The target was a bacterial DUF4298 domain-containing protein, with the sequence: MKATLTIEEFPIIRDALKREMALLEAKLQLIKEEVNGFEKRFNMSSSKFIQDFEQGILGDDQAFFEWWGLVRGAIKLEEKMSKIKAVLSS

The starting binder was a 124-residue nanobody (VHH), with the sequence: EVQLVESGGGLVRAGGSLRLSCAASLRTFSFLIKYLGWFRQDPGKEREFVAAISANDGSTSYPDSVKGRFTISKDNARNAVYLQMNNLKPEDTAVYYCAVNLEYSIAEKDFSYWGQGTQVTVSS

Structure prediction before any mutation:
């Protein structure tokens, strides 16, 4: 027998997901602040940076590896947040 | 891949209102988006900027031709952007496109992803 689980039937799980979402939102905001710093420092959008860095044309400055990691991490974080939002918006 | 799908177009009498919607894939509202916007075009004419909203701070921009009549907004929970069009005039007749921009400019050439468009027709 396969049971369908809904967020409305499990208030403890719904509250846990809301807390997790709040933590992820806070983390994303901190990442955004650091990424904005890199964009200002190098006068370049992160979209352009990712394109150029991953094509190997920017060199290997340590700052670029840090910037790249932050942007890729933020994208993954947004994917996770989108899944949680979908569950909470039943 | 990023997809944008417009809806809400149609036929309306002058003075009327329409609300356009643009549904976006998850990646369209991603961390990298700087602006979301609306453009419009009559056949055989150049595309015209209609509205933009900043993904970062929600500030908006409009040309004088629509200022005070049109309002752009976004809903991050639904991955959607909207254009509320009030007091419509026959000259507002056009195909309306939504678009997203990953750069710090709102110039048309910097918008990277475009919808297929929705027809708005305003009869006198």
């Amino acid at each position: 027998m396969k049971a369908t689980l809904t967020i409305e039937e499990f208030p403890i799980i719904r509250d846990a997901l809301k807390r997790e979402m709040a933590l992820l939102e806070a983390k994303l905001q901190l990442i955004k602040e650091e990424v904005n710093g890199f964009e200002k420092r190098f006068n370049m959008s992160s979209s352009k940076f990712i394109q150029d860095f991953e094509q190997g044309i920017l060199g290997d400055d340590q700052a670029f590896f840090e910037w790249w990691g932050l942007v890729r991490g933020a994208i993954k974080l947004e994917e996770k947040m989108s899944k949680i939002k979908a569950v909470l918006s039943s | 891949e990023v997809q944008l799908v417009e809806s809400g177009g149609g036929l309306v009498r002058a003075g009327g209102s329409l609300r356009l919607s643009c549904a976006a894939s998850l990646r369209t509202f991603s961390f990298l988006i700087k602006y979301l916007g609306w453009f419009r075009q009559d056949p055989g004419k150049e595309r015209e900027f209609v509205a933009a909203i900043s993904a970062n701070d929600g500030s908006t921009s409009y040309p004088d031709s629509v200022k005070g009549r049109f309002t752009i907004s976004k809903d991050n929970a639904r991955n959607a952007v909207y254009l509320q069009m009030n007091n419509l005039k026959p000259e507002d007749t056009a195909v309306y496109y939504c678009a997203v921009n990953l750069e710090y400019s709102i110039a048309e050439k910097d918008f990277s992803y475009w919808g297929q468009g929705t027809q708005v027709t305003v009869s006198s």

Residues are numbered sequentially along each chain, not by an antibody scheme. All structures and changes in binding came from computational prediction, and none was measured experimentally.

The site lay mostly on helices. The binder's Phe31, in CDR1, rested on a nonpolar patch formed by the target's Val35, Val71 and Ala74, flanked by Lys32 and Glu78. Nearby, the target's Glu39 formed a salt bridge with the binder's Lys34 and a hydrogen bond with its Tyr104, in CDR3. The binder's Leu102 lay against the target's Ser47, and its Glu103 hydrogen-bonded to Ser45.

Given Ser30Ala + Leu102Glu, the model expected improved binding. In CDR1, Ser30 had only grazed the target's Glu78, whereas Ala30 made a backbone hydrogen bond to it. In CDR3, Glu102 kept leucine's contact with the target's Ser47 and added a hydrogen bond, as a carboxylate can with a serine. Either substitution could have supplied the gain, and this mutant became the running best.

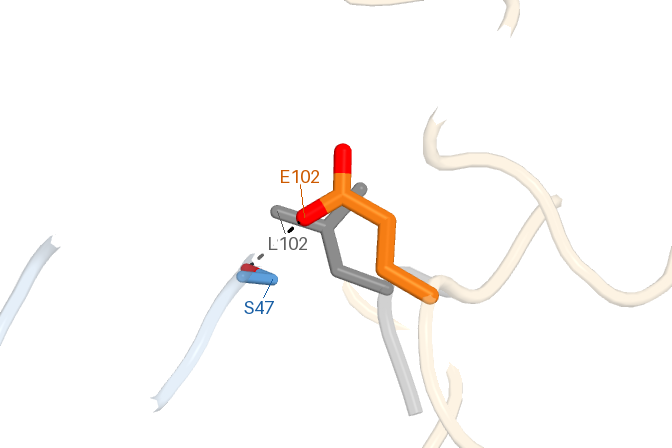
Leu102Glu beside the target's Ser47, with the old side chain in gray, the new one in orange and target residues in blue. Only one of the repeated predictions is pictured each time, with dashes for its possible hydrogen bonds; the discussion ignores those that don't recur across predictions.

The Tyr104Phe substitution was predicted to leave affinity about the same. Removing the hydroxyl cost the hydrogen bond to the target's Glu39, but the ring still lay against that residue and now also touched Asn36 and Lys40. Elsewhere, the binder's Glu102 and Glu103 gave up some contact with the target's serines, while its Asn56 gained a hydrogen bond to Gln29. These changes may have offset one another. Tyrosine was retained.

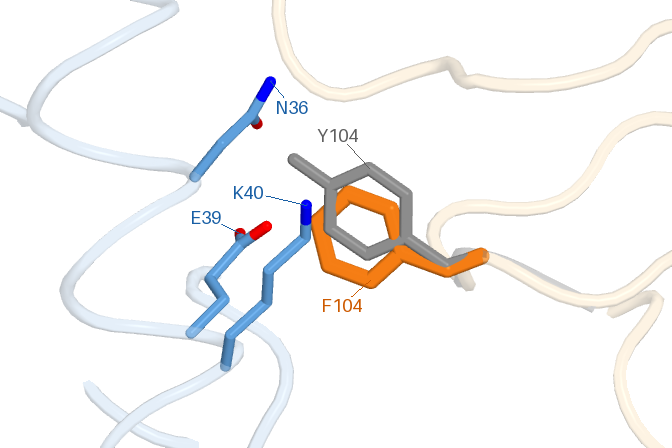
Tyr104Phe near the target's Asn36, Glu39 and Lys40, with the old binder laid onto the new pose.

Thr28Glu + Ala30Leu + Asn56Pro probably impaired binding, according to the model. Thr28, in CDR1, had rested on the target's Ile75 and Glu79, and its replacement put a negative charge close to that glutamate. Leu30 lost the backbone hydrogen bond to Glu78, and Pro56, in CDR2, lost asparagine's hydrogen bond to Lys32. A new contact between the binder's Leu32 and the target's Ser47 apparently could not compensate. With three plausible causes of harm, none could be singled out, and the mutant was dropped.

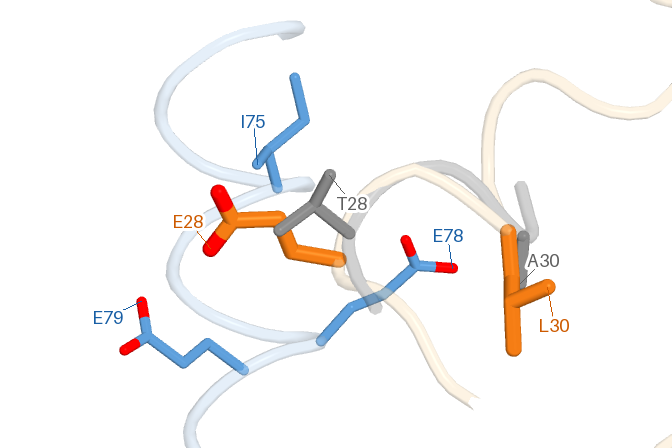
Thr28Glu and Ala30Leu with the target's Ile75, Glu78 and Glu79.

With Phe31Tyr + Glu103Leu, the binder's predicted hold loosened greatly, and the model could no longer place it reliably. Tyrosine would bring a hydroxyl to the nonpolar patch beneath Phe31, while leucine would remove the carboxylate available to the target's Ser45. Both are reasonable suspects, but there were no trustworthy new contacts to decide between them. Neither was kept.

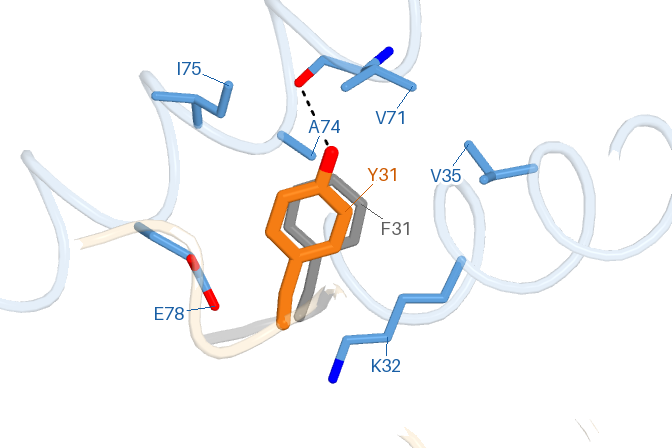
Phe31Tyr among the target's Lys32, Val35, Val71, Ala74, Ile75 and Glu78.

Given Tyr104Glu, the model expected diminished binding and found no convincing pose. The substitution replaced a ring lying against the target's Glu39 with a second negative charge. Since phenylalanine had been tolerated, the likely trouble was repulsion or loss of the ring, rather than loss of the hydroxyl alone. The running best stood.

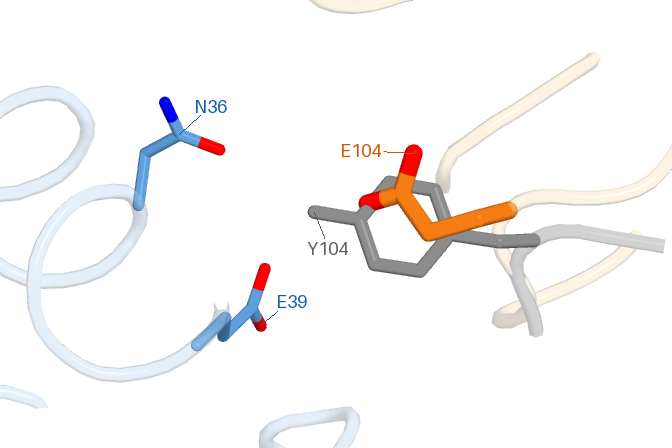
Tyr104Glu beside the target's Asn36 and Glu39.

The Phe31Ile substitution boosted predicted affinity. Isoleucine stayed on the target's Val35 and Ala74, gained contact with Lys32 and kept the backbone hydrogen bond to Glu78, although it no longer packed against Val71 or Glu78. The binder's framework residue Ala77 also gained a backbone hydrogen bond to the target's Lys85. A smaller, still hydrophobic side chain may have let the nanobody settle more comfortably. This mutant became the running best.

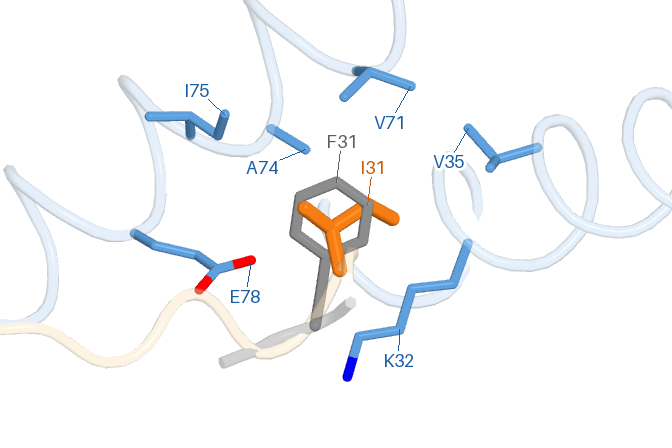
Phe31Ile with the target's Lys32, Val35, Val71, Ala74, Ile75 and Glu78.

Leu32Ser + Lys34Arg + Glu102Ile probably impaired binding severely, in the model's estimate, and left the pose uncertain. Three contacts were at stake: Leu32 against the target's Ser46, the salt bridge from Lys34 to Glu39, and the hydrogen bond from Glu102 to Ser47. Serine offers far less surface than leucine, arginine keeps the charge but changes its geometry, and an isoleucine side chain cannot hydrogen-bond. Their shares of the damage were unknown, and all were discarded.

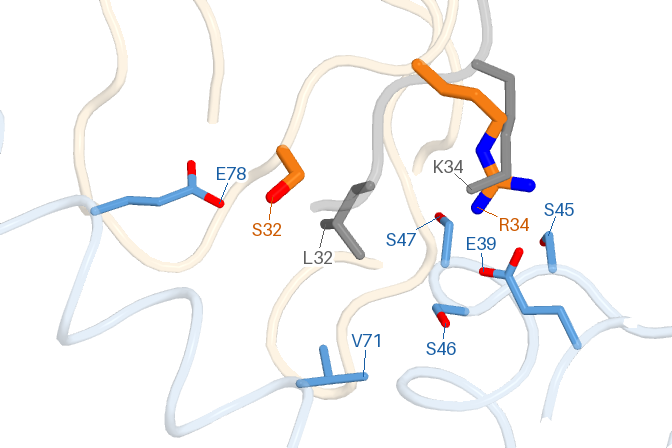
Lys34Arg and Leu32Ser near the target's Glu39, Ser46 and Ser47, with the mutant laid onto the earlier pose.

With Ile31Lys, the modelled hold on the target loosened sharply, and no dependable pose emerged. Isoleucine had covered the target's Val35 and Ala74, next to Lys32. Lysine would have to bury a charge on that nonpolar surface, close to another positive charge, and the neighboring Glu78 apparently offered no rescue. Isoleucine stayed.

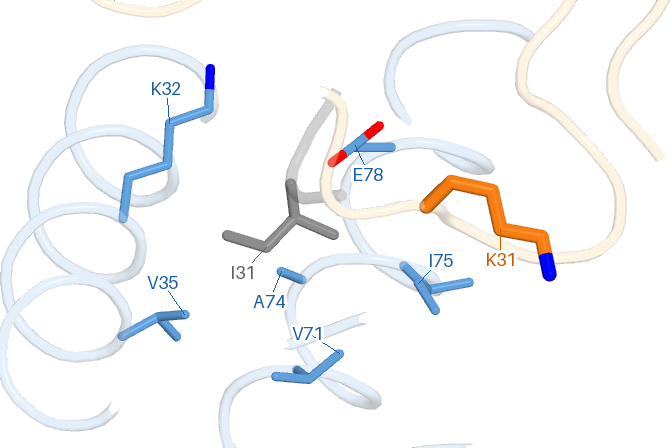
Ile31Lys among the target's Lys32, Val35, Ala74 and Glu78, with the mutant laid onto the earlier pose.

Given Leu32Asn, the model expected greatly diminished binding and could not settle on a pose. The binder's Leu32 had packed against the target's Ser46, a modest contact for so large an effect. Asparagine is similar in size but polar, so leucine's hydrophobic character probably mattered, either at the interface or in shaping CDR1. This also suggested that Leu32Ser could have contributed to the earlier triple mutant's loss. Leucine was retained.

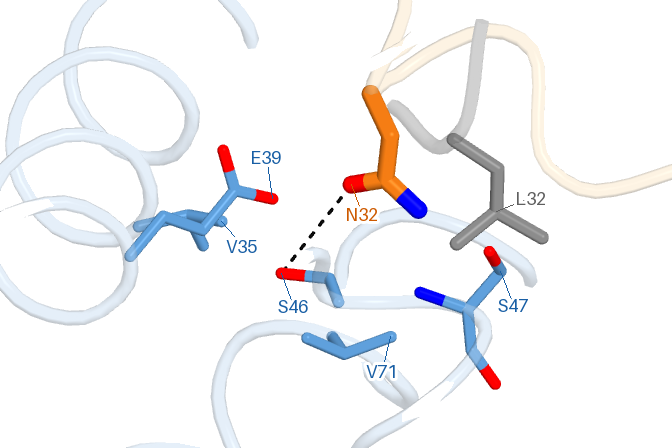
Leu32Asn near the target's Val35, Glu39, Ser46, Ser47 and Val71.

The Phe29Leu substitution compromised predicted affinity. In CDR1, the phenylalanine ring had spanned the target's Ile75, Glu78 and Glu79, whereas leucine reached only Ile75. The binder's Ile31 traded its contact with Val35 for one with Glu78, and the bond from Ala77 to the target's Lys85 disappeared. The loss may therefore have reflected a shift in how the binder sat, and the mutant was set aside.

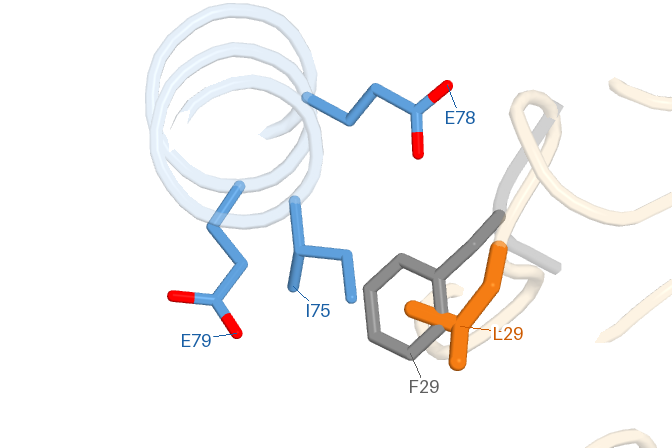
Phe29Leu with the target's Ile75, Glu78 and Glu79.

Phe29Asn + Asn101Ser + Ala107Arg probably improved binding, by the model's reckoning. Like leucine, Asn29 kept only the contact with the target's Ile75, so the ring was evidently not indispensable. Positions 101 and 107, in CDR3, had no lasting contact with the target before or after. The contacts did not explain the gain, and no one substitution could be credited. All three entered the running best.

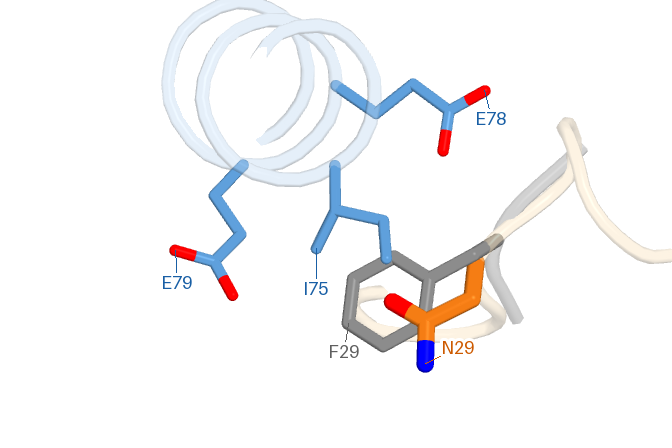
Phe29Asn with the target's Ile75, Glu78 and Glu79.

With Thr28Val, the predicted hold tightened. By now Thr28 had no stable contact with the target, and valine made none either, but its neighbors changed partners. The binder's Arg27 gained a salt bridge to the target's Glu25 and packed against Met81, and Asn29 gained a backbone hydrogen bond to Lys32, while Ala30 lost its bond to Glu78. Exchanging a hydroxyl for a methyl group seemed to act indirectly, by repositioning CDR1. This mutant became the running best.

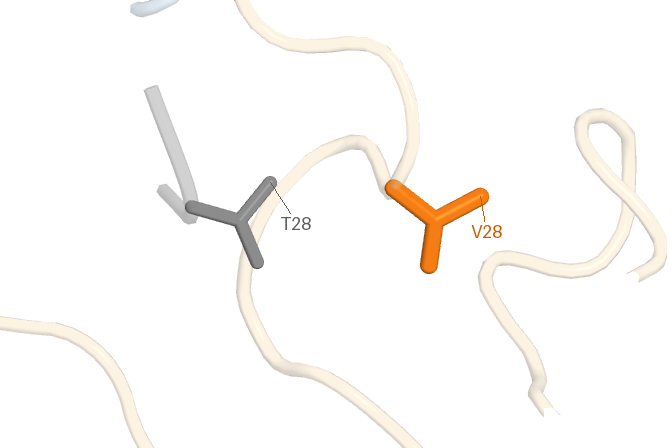
Thr28Val, with the old binder laid onto the new pose and no target residue close enough to draw.

Given Asn29Ser + Leu32Val + Asn56Phe, the model expected much weaker binding, with no reliable pose. Asn29 had bonded to the target's Lys32 through the backbone, Leu32 had rested on Ser46 and Ser47, and Asn56 was no longer in steady contact. Valine is hydrophobic but shorter than leucine, and the known sensitivity of position 32 made it a suspect, though the other two substitutions could not be cleared. The mutant was dropped.

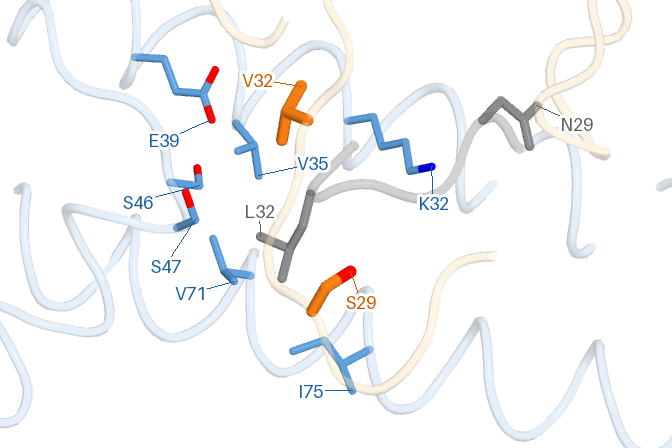
Leu32Val and Asn29Ser near the target's Lys32, Val35, Ser46, Ser47 and Ile75.

The Ile31Thr + Glu102Asp + Tyr104Phe combination severely compromised predicted affinity and left the binder's placement unresolved. Threonine would put a hydroxyl on the nonpolar patch, and the shorter aspartate might fail to reach the target's Ser47. Phenylalanine would forfeit the hydrogen bond to Glu39, although that had been tolerated in an earlier background. Suspicion thus leaned toward the first two, and none was carried forward.

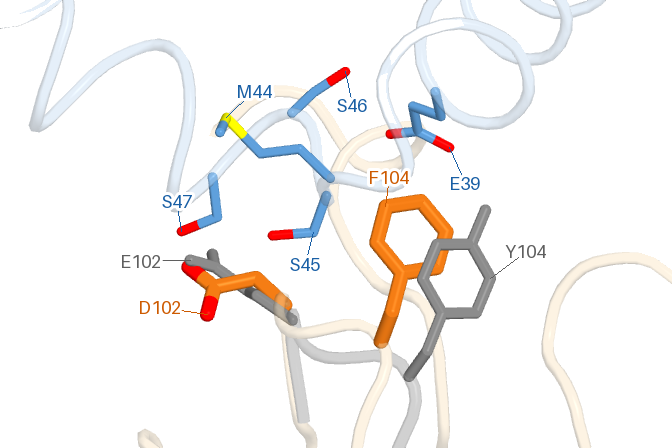
Tyr104Phe and Glu102Asp near the target's Glu39, Ser45 and Ser47, with the mutant laid onto the earlier pose.

Gly58Asp probably made little difference to binding, as modelled. Neither residue at this CDR2 position made a sustained contact with the target, so the new charge presumably had nothing to engage. The running best kept its glycine.

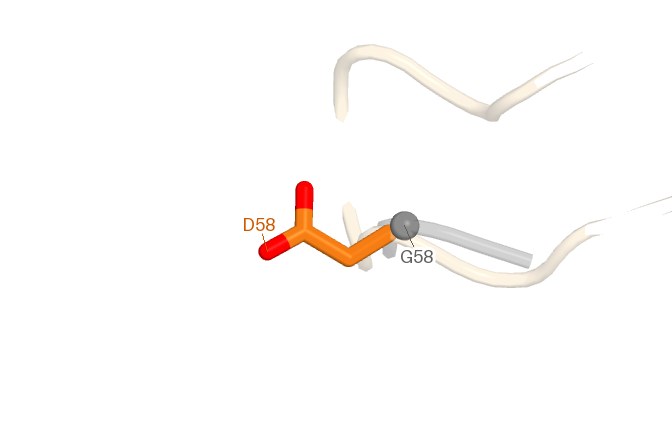
Gly58Asp, with no target residue close enough to draw.

With Asn56Thr, the computed hold was essentially unchanged. Asparagine had no steady partner, and threonine merely brushed the target's Asn36. This part of CDR2 seemed peripheral in the current pose, and the substitution was not adopted.

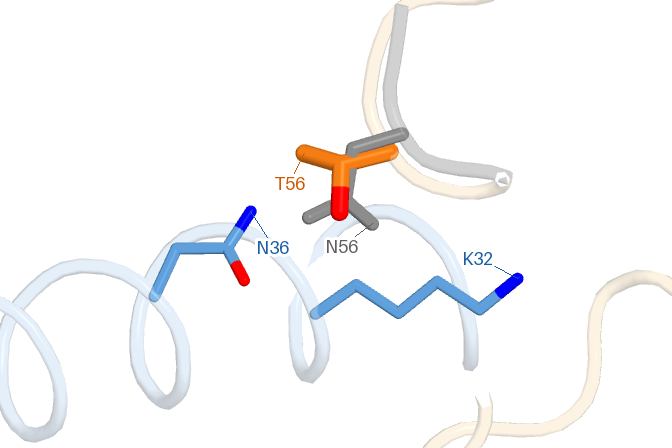
Asn56Thr near the target's Lys32 and Asn36.

Given Ala30Tyr + Tyr104Gln, the model expected diminished binding. Tyr30, for all its size, only skimmed the target's Glu78, as alanine had. Gln104 lost tyrosine's hydrogen bond to Glu39 and its packing against Glu39 and Ser45, a loss apparently not offset by a new backbone bond from the binder's Asn76 to the target's Lys85. This fitted a preference for a ring at position 104, though the pair did not isolate it. The running best stood.

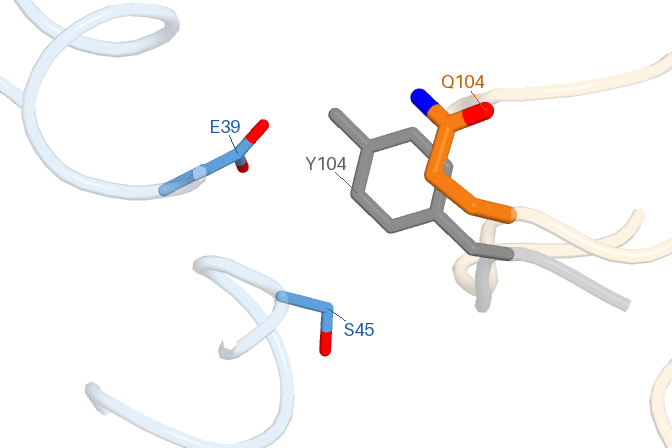
Tyr104Gln beside the target's Glu39 and Ser45.

The best design overall was the one completed by Thr28Val, carrying Thr28Val + Phe29Asn + Ser30Ala + Phe31Ile + Asn101Ser + Leu102Glu + Ala107Arg. It was predicted to bind far better than the starting nanobody, although the model had only moderate confidence in its interface. Its sequence was: EVQLVESGGGLVRAGGSLRLSCAASLRVNAILIKYLGWFRQDPGKEREFVAAISANDGSTSYPDSVKGRFTISKDNARNAVYLQMNNLKPEDTAVYYCAVSEEYSIREKDFSYWGQGTQVTVSS

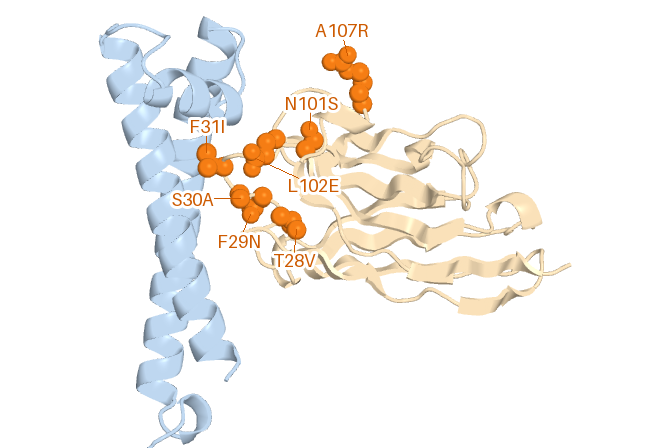
The final complex, with the target in pale blue, the binder in pale orange and side chains that differ from the start as orange spheres.

For this target, the predictions favored two hydrophobic residues in CDR1: isoleucine at binder position 31, over the target's Val35 and Ala74, and leucine at 32, against Ser46 and Ser47. At the target's Glu39, they favored an aromatic ring from position 104, either tyrosine or phenylalanine, alongside the salt bridge from Lys34. The best design met the target's Ser47 and Ser45 with hydrogen bonds from Glu102 and Glu103, though neither those positions nor Lys34 had been varied alone. Valine at 28 was preferred to threonine, apparently because it helped the binder's Arg27 reach the target's Glu25 and Met81, with a further salt bridge to Glu78.

The clearest things to avoid, by these predictions, were a positive charge at binder position 31, a polar replacement for Leu32 and a negative charge at 104. Combinations that put a hydroxyl at 31 or an acid near the target's Glu79 also fared poorly, and position 29 depended on the substitution and its company. The CDR2 positions 56 and 58 accepted the single substitutions tried but offered no predicted gain.